# Nanobody mutants against Ignatzschineria arsenate reductase

The target is arsenate reductase from Ignatzschineria: MIVYGIKNCDTMKKAFTWLDNHKIDYQFQDYRNPPLPAETLLELIDKIGLDQLVNKRSTSWRALSESEKKSVMERSEAVAILQAHPTLIKRPVVVTADQAFVGFSDALYSETFLK

The starting nanobody, numbered sequentially rather than by an antibody scheme: EVQLLESGGGLVQPGGSLRLSCAASGFTTDDNAMSWVRQAPGKGPEWVSGINLVTDNIYYADSVQGRFTISRDNSKNTLYLQMNSLRAEDTAVYYCARSLGSGASLRETPGGFDSRGQGTLVTVSS

In silico complex, binder last:
């Protein structure tokens, strides 16, 4: 299982703490430096969808031009923008053998990992 | 590429103390955990303690909780295990291990670590 995101984010810390307390193993990968490879981002886009993956309430979204906002919602153009502005990606991003999803809540993680 | 060298083992009386060191070389950014694993003669490996390098959280096996302290010196790339109140059942070869995962699987299946050193022998005997 891989968890993508930013190590020093409150939501990430909650997710890591939950996983650690439940003895669930994960591999963490930061998606800023270096940015995720294009192949990885395309896989996330295909499994999760850009509408779910992109954080339209972030400061990074508000800083985008109208052209960039349109382009980041198109699979063919999104990768370059997400690589340049990785904080547009919601966090955590969790990828297991069976599924991929974004965000953290105790209810989501309990339903996903405890059943 | 990655080398781990354990040291600090020896013969000690029950109730005594030892400090183990693990010198790591060949740093990798992919490591998410470092652990101490021990193997008593004729037994399978047992996870002792670990540090999750993502969260900086520290974990101990119930058998050593309150007696052993894990720590790390990042400037020297060194992991330590302070062992106090040693008992005969602590006699084992102690290994330092690195893993790509957060280390939770090592707590249940200690033989699954990605790399380890040659070990250092701790003998607790009267």
């Amino acid at each position: 299982m891989i968890v993508y995101g930013i190590k020093n984010c409150d939501t990430m810390k909650k997710a890591f703490t939950w996983l650690d307390n439940h003895k669930i193993d994960y591999q963490f990968q930061d998606y800023r430096n270096p940015p995720l490879p294009a192949e990885t981002l395309l896989e996330l886009i295909d499994k999760i969808g850009l509408d779910q993956l992109v954080n339209k309430r972030s400061t990074s979204w508000r800083a985008l031009s109208e052209s960039e906002k349109k382009s980041v919602m198109e699979r063919s153009e999104a990768v370059a923008i997400l690589q340049a502005h990785p904080t547009l990606i919601k966090r955590p991003v969790v990828v297991t053998a069976d599924q991929a999803f974004v965000g953290f809540s105790d209810a989501l993680y309990s339903e996903t990992f405890l059943k | 590429e990655v080398q781990l060298l354990e040291s600090g083992g020896g013969l000690v009386q029950p109730g005594g103390s030892l400090r183990l060191s693990c010198a790591a070389s060949g740093f990798t950014t992919d490591d998410n955990a470092m652990s101490w694993v021990r193997q008593a003669p004729g037994k399978g490996p047992e996870w002792v303690s670990g540090i999750n390098l993502v969260t900086d959280n520290i974990y101990y096996a119930d058998s050593v909780q309150g007696r052993f302290t894990i720590s790390r010196d990042n400037s020297k790339n060194t992991l330590y295990l302070q062992m106090n109140s040693l008992r005969a059942e602590d006699t084992a070869v102690y290994y330092c291990a690195r893993s790509l995962g957060s280390g939770a699987s090592l707590r249940e299946t200690p033989g699954g670590f990605d790399s380890r050193g040659q070990g250092t022998l701790v003998t607790v005997s009267s």

All structures and effects described here come from computational prediction, not from measurement.

## N52A

Binder N52, in CDR2, hydrogen-bonds to target D20 and Y26. Cutting it back to alanine is predicted to weaken binding relative to the starting design, which remains the incumbent. The mutant cannot be placed reliably on the target, but the likely cost is the amide that made both bonds.

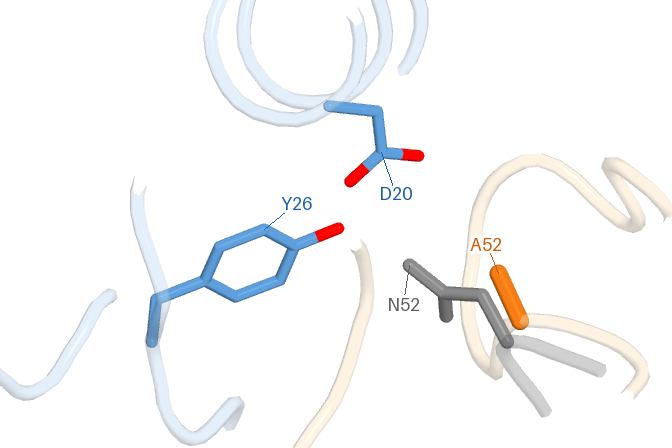
N52A beside target D20 and Y26, with the old side chain gray, the new one orange and target residues blue. Each close-up shows one of several predicted models, with close polar atoms joined by dashes; only those that persist from model to model count as bonds in the text.

## N52Y and L100N

Tyrosine replaces the same amide, while CDR3 L100, which grazes target Y26 and Q27, becomes asparagine. Computed binding goes down, and no dependable complex emerges. Tyrosine can hydrogen-bond, but its hydroxyl probably reaches too far to stand in for N52. L100N may also contribute.

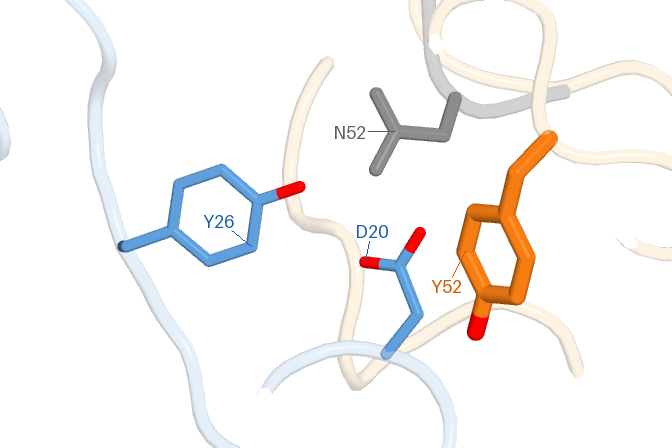
N52Y with target D20 and Y26.

## N52F and G101L

This mutant puts phenylalanine at binder position 52 and leucine at CDR3 G101, which lies lightly against target D25 and Y26. The pair is a predicted loss, with an uncertain binding mode. A phenyl ring cannot supply the N52 hydrogen bonds, and leucine may crowd or stiffen the loop.

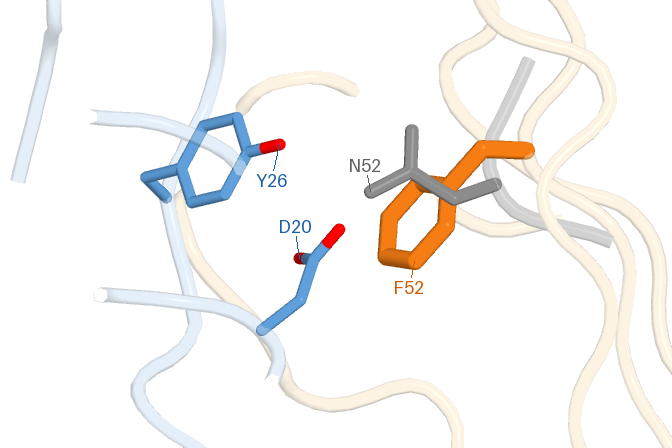
N52F, overlaid on the incumbent's pose, near target D20 and Y26.

## N52R and A104N

Binder N52 becomes arginine, and CDR3 A104, which rests against target K23, I24 and D25, becomes asparagine. The combination is computed to be unfavorable, and its contacts cannot be trusted. Arginine could in principle pair with target D20, but may be too long for a spot that suits a short amide. Neither mutation can be blamed alone.

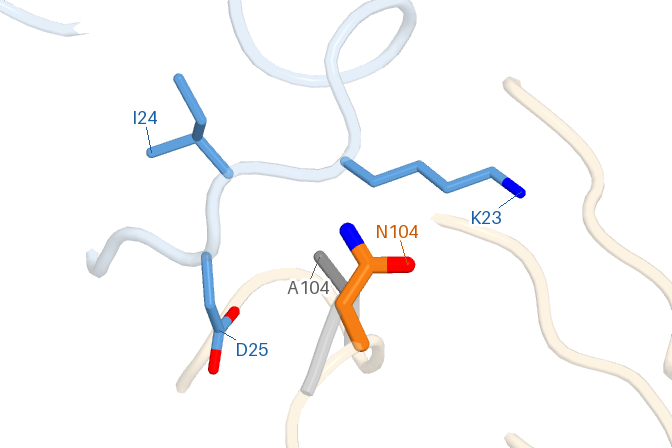
A104N with target K23, I24 and D25.

## A104R

Here only the alanine against target K23, I24 and D25 changes, to arginine. The result is a predicted loss. There is no reliable structure to inspect, but bulk and a positive charge near target K23 could outweigh any attraction to D25.

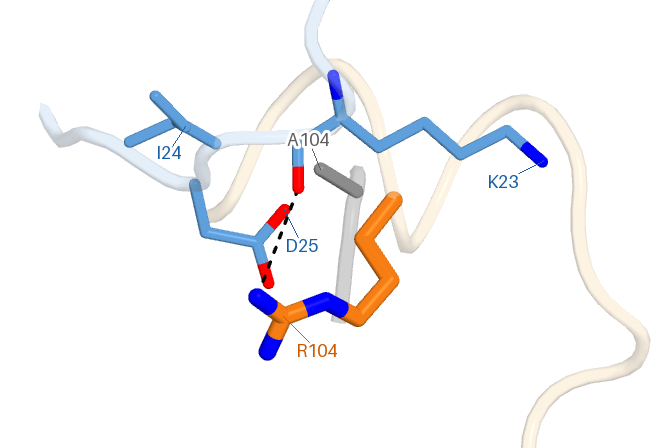
A104R beside target K23, I24 and D25.

## A104P

Proline takes the place of the same alanine, offering that stretch of target a compact nonpolar ring. Computed binding falls, and the placement is unresolved. Proline restricts the backbone and removes its NH, so together with A104R this suggests that the position prefers a small residue with an ordinary backbone.

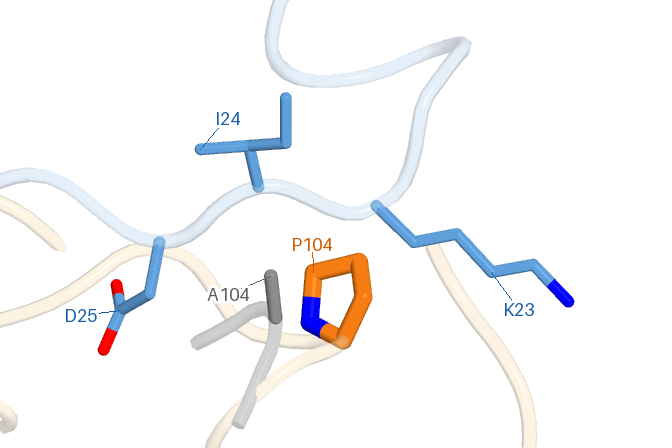
A104P near target K23, I24 and D25.

## R107L

CDR3 R107, which donates a hydrogen bond to the backbone of target D20, becomes leucine. This is predicted to weaken binding. The new geometry is uncertain, but a hydrocarbon side chain cannot make that bond, which plausibly accounts for the loss.

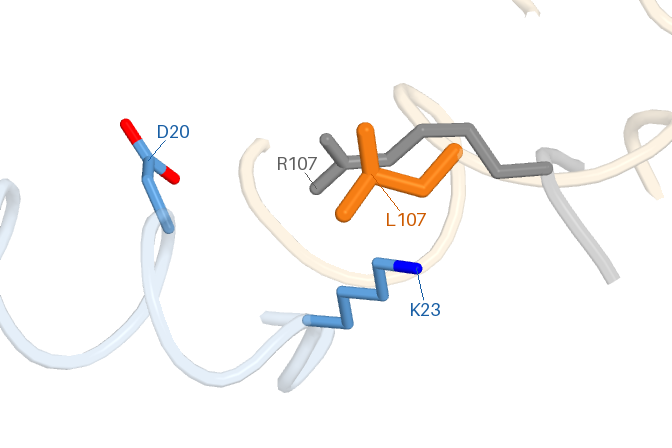
R107L, overlaid on the incumbent's pose, with target D20 and K23.

## Y59K and S105R

CDR2 Y59 leans on target D20 and hydrogen-bonds to it, while CDR3 S105 hydrogen-bonds to target D25. Changing them to lysine and arginine, respectively, is computed to be unfavorable, so the starting design is still the incumbent. No trustworthy complex results. Putting positive charges opposite the aspartates is apparently not enough, and losing the tyrosine ring is one possible cost.

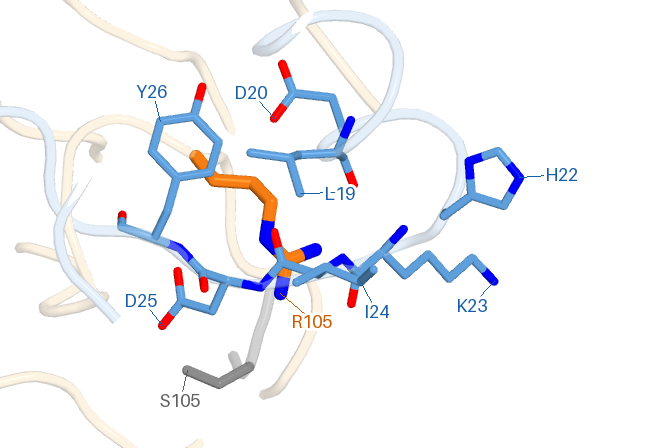
S105R, overlaid on the incumbent's pose, with target residues including D20, K23 and D25.

## N32L and L106F

CDR1 N32, which hydrogen-bonds to the backbone of target F28, becomes leucine. CDR3 L106, with no consistent target contact, becomes phenylalanine. Together they are predicted to strengthen binding, and both enter the new incumbent.

L32 nestles against target F16, Y26 and F28, while F106 finds no lasting partner. The nanobody shifts: the backbones of its T29 and D31 now bond to target K7 in place of L53, V54 trades contact with target F28 for K7, and T55 loses its bond to target D20. Covering an aromatic patch with leucine is the likelier source of the gain, though this mutant does not isolate it.

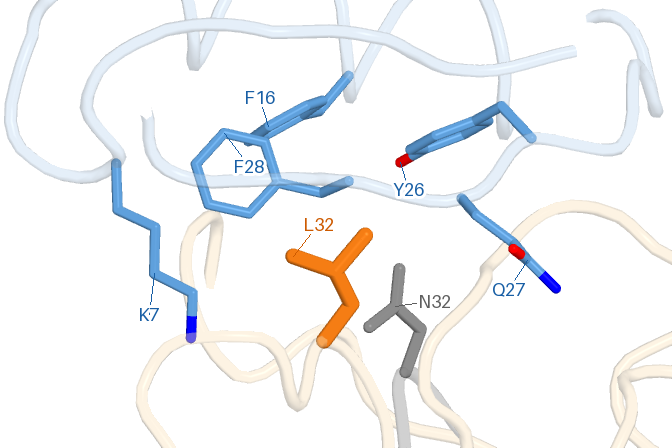
N32L among target K7, F16, Y26, Q27 and F28.

## V54F and G103R

In the incumbent, CDR2 V54 fits against target K7, K13 and F16, and the backbone of CDR3 G103 hydrogen-bonds to target D20. They become phenylalanine and arginine, respectively. Computed binding drops sharply, leaving no credible arrangement. The ring may overfill the space valine occupies, arginine may distort the loop, or both.

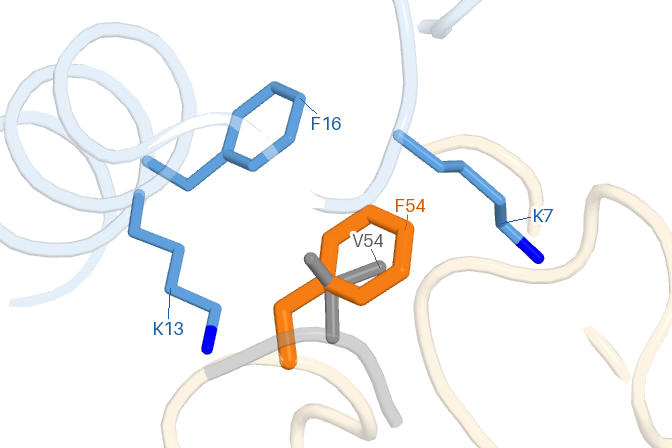
V54F with target K7, K13 and F16.

## D30N and S105R

Binder D30, in CDR1, only brushes target K7, F28, Q29 and D30, and becomes asparagine. Binder S105, whose backbone now bonds to target D25, becomes arginine. This is a predicted gain, and both mutations are carried forward.

N30 hydrogen-bonds to the backbone of target D30. R105 keeps the backbone bond and adds a salt bridge to target D25, while binder E108 pairs with target K23. Removing an acid near another acid could help, as could the new ion pairs. S105R also appears in the unfavorable Y59K mutant, so the accompanying mutation or the shifted pose probably matters.

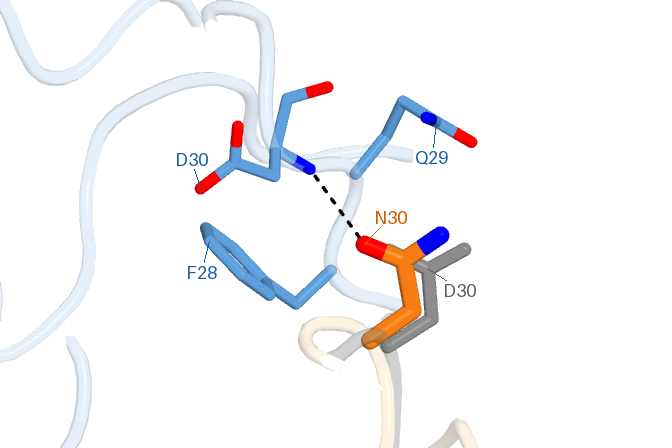
Binder D30N beside target F28, Q29 and D30.

## L32K and S102T

Lysine replaces binder L32 on the patch formed by target F16, Y26 and F28. Threonine replaces CDR3 S102, which hydrogen-bonds to target D20 and lies against Y26, pairing backbones with it. The outcome is a large predicted loss, without a well-defined complex. Burying a charge among aromatic rings is probably costly, and threonine's extra methyl may also disturb a close fit.

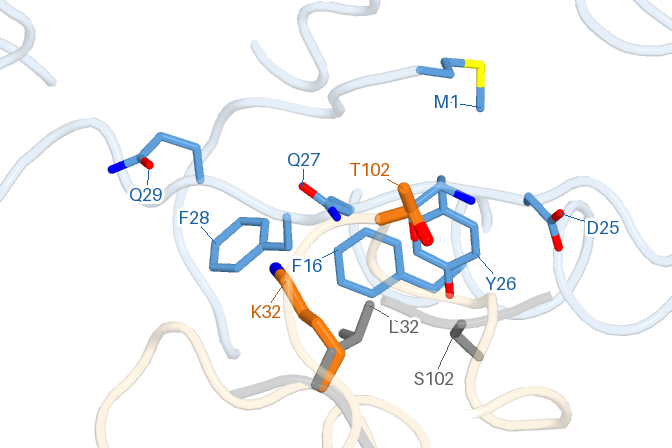
S102T and L32K, overlaid on the incumbent's pose, with target residues including F16, Y26 and F28.

## G103P

Binder G103 by now makes only glancing contact with target D20 and K23 through Y26. With proline there, computed binding goes up, and the mutant becomes the incumbent. P103 presses against target D20, although binder L32 loses contact with target F28 and the salt bridge from binder E108 to target K23 disappears. The ring may both add contact and hold CDR3 in a useful shape.

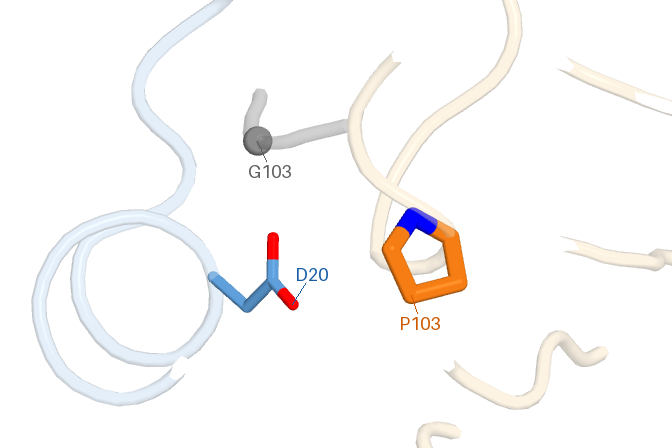
G103P near target D20, with the previous binder overlaid on the new pose.

## V54Y and R105Y

Tyrosines replace binder V54, which contacts target K7, K13 and F16, and R105, which now lies along target D25 and bonds to the K23 backbone. This is predicted to weaken binding greatly, and no reliable contacts can be assigned. Both mutants with an aromatic residue at 54 fare badly, hinting at a size limit, but each carries a second mutation. Here that one removes a positive charge beside target D25.

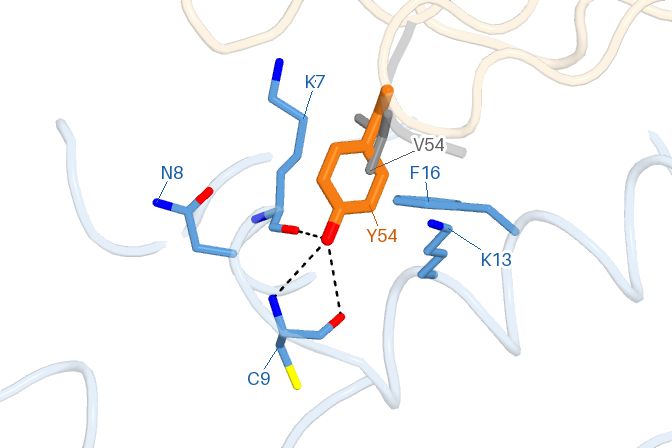
V54Y among target K7, N8, C9, K13 and F16.

## F106L

Binder F106, still without a stable target contact, returns to leucine. The reversion is computed to be favorable and is kept. L106 has no regular partner either, so its own contacts do not explain the gain. Nearby, the binder's A104 backbone bonds to target K23, R105 settles against K23, and the E108 backbone bonds to target D25, suggesting an indirect effect on loop shape. This also points to N32L as the useful half of the earlier pair, though the background has changed.

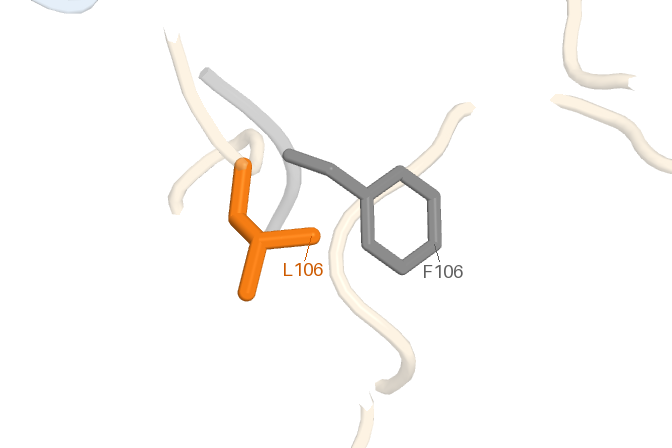
F106L, with no target residue close enough to be drawn.

## Y59N

Binder Y59, which now covers target D20 and N21 and hydrogen-bonds to N21, becomes asparagine. Computed binding falls steeply, so the incumbent stays.

N59 bonds to target K23 instead. Binder N57 loses its bond to target T17, L100 leaves target Q27, and S102 switches from target D20 to D25. New backbone bonds from binder T28 to target K7 and from S102 to target Y26 apparently do not compensate. The ring probably helps seat the nanobody on the helix, which would also fit the Y59K result.

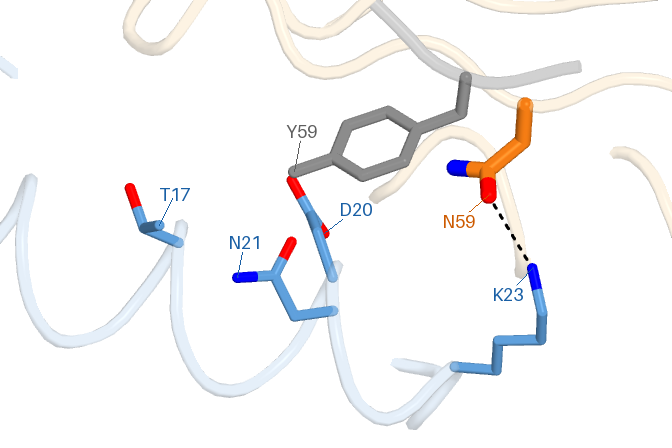
Y59N with target T17, D20, N21 and K23.

## The resulting design and what the target wants

The best design carries D30N, N32L, G103P and S105R, a large predicted gain over the start, and its interface is modelled with confidence: EVQLLESGGGLVQPGGSLRLSCAASGFTTNDLAMSWVRQAPGKGPEWVSGINLVTDNIYYADSVQGRFTISRDNSKNTLYLQMNSLRAEDTAVYYCARSLGSPARLRETPGGFDSRGQGTLVTVSS

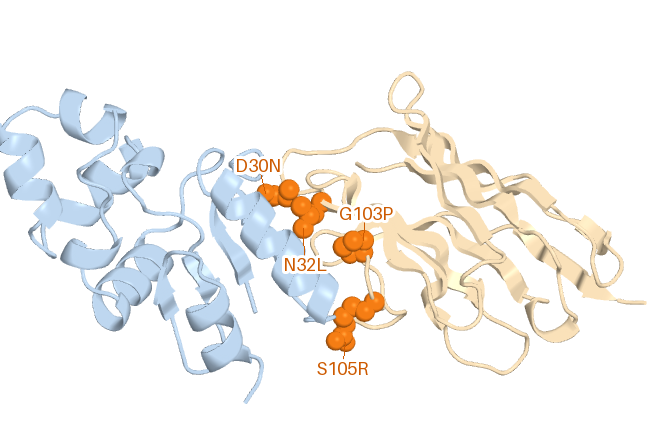
The final complex, with the target pale blue, the binder pale orange and side chains that differ from the start as orange spheres.

The predictions favor modest aliphatic side chains on the target's aromatic patch: binder L32 against target F16 and Y26, and V54 against target K7, K13 and F16. Beside them, CDR1 offers backbone hydrogen bonds to target K7 and a neutral amide, N30, to the backbone of target D30.

Around target D20, they favor short hydrogen-bonding groups at binder N52 and S102, compact residues at P103 and A104, and a tyrosine at 59 that also reaches target N21. Target D25 is met by arginines, with binder R105 lying against it and R107 forming a salt bridge.

The clearest things to avoid, by single-mutation predictions, are alanine at binder position 52, asparagine at 59, arginine or proline at 104, and leucine at 107. Leucine is also preferred to phenylalanine at 106, despite having no steady contact. Paired mutations argue less directly against bulk at 52, aromatic rings at 54 and a charge at 32.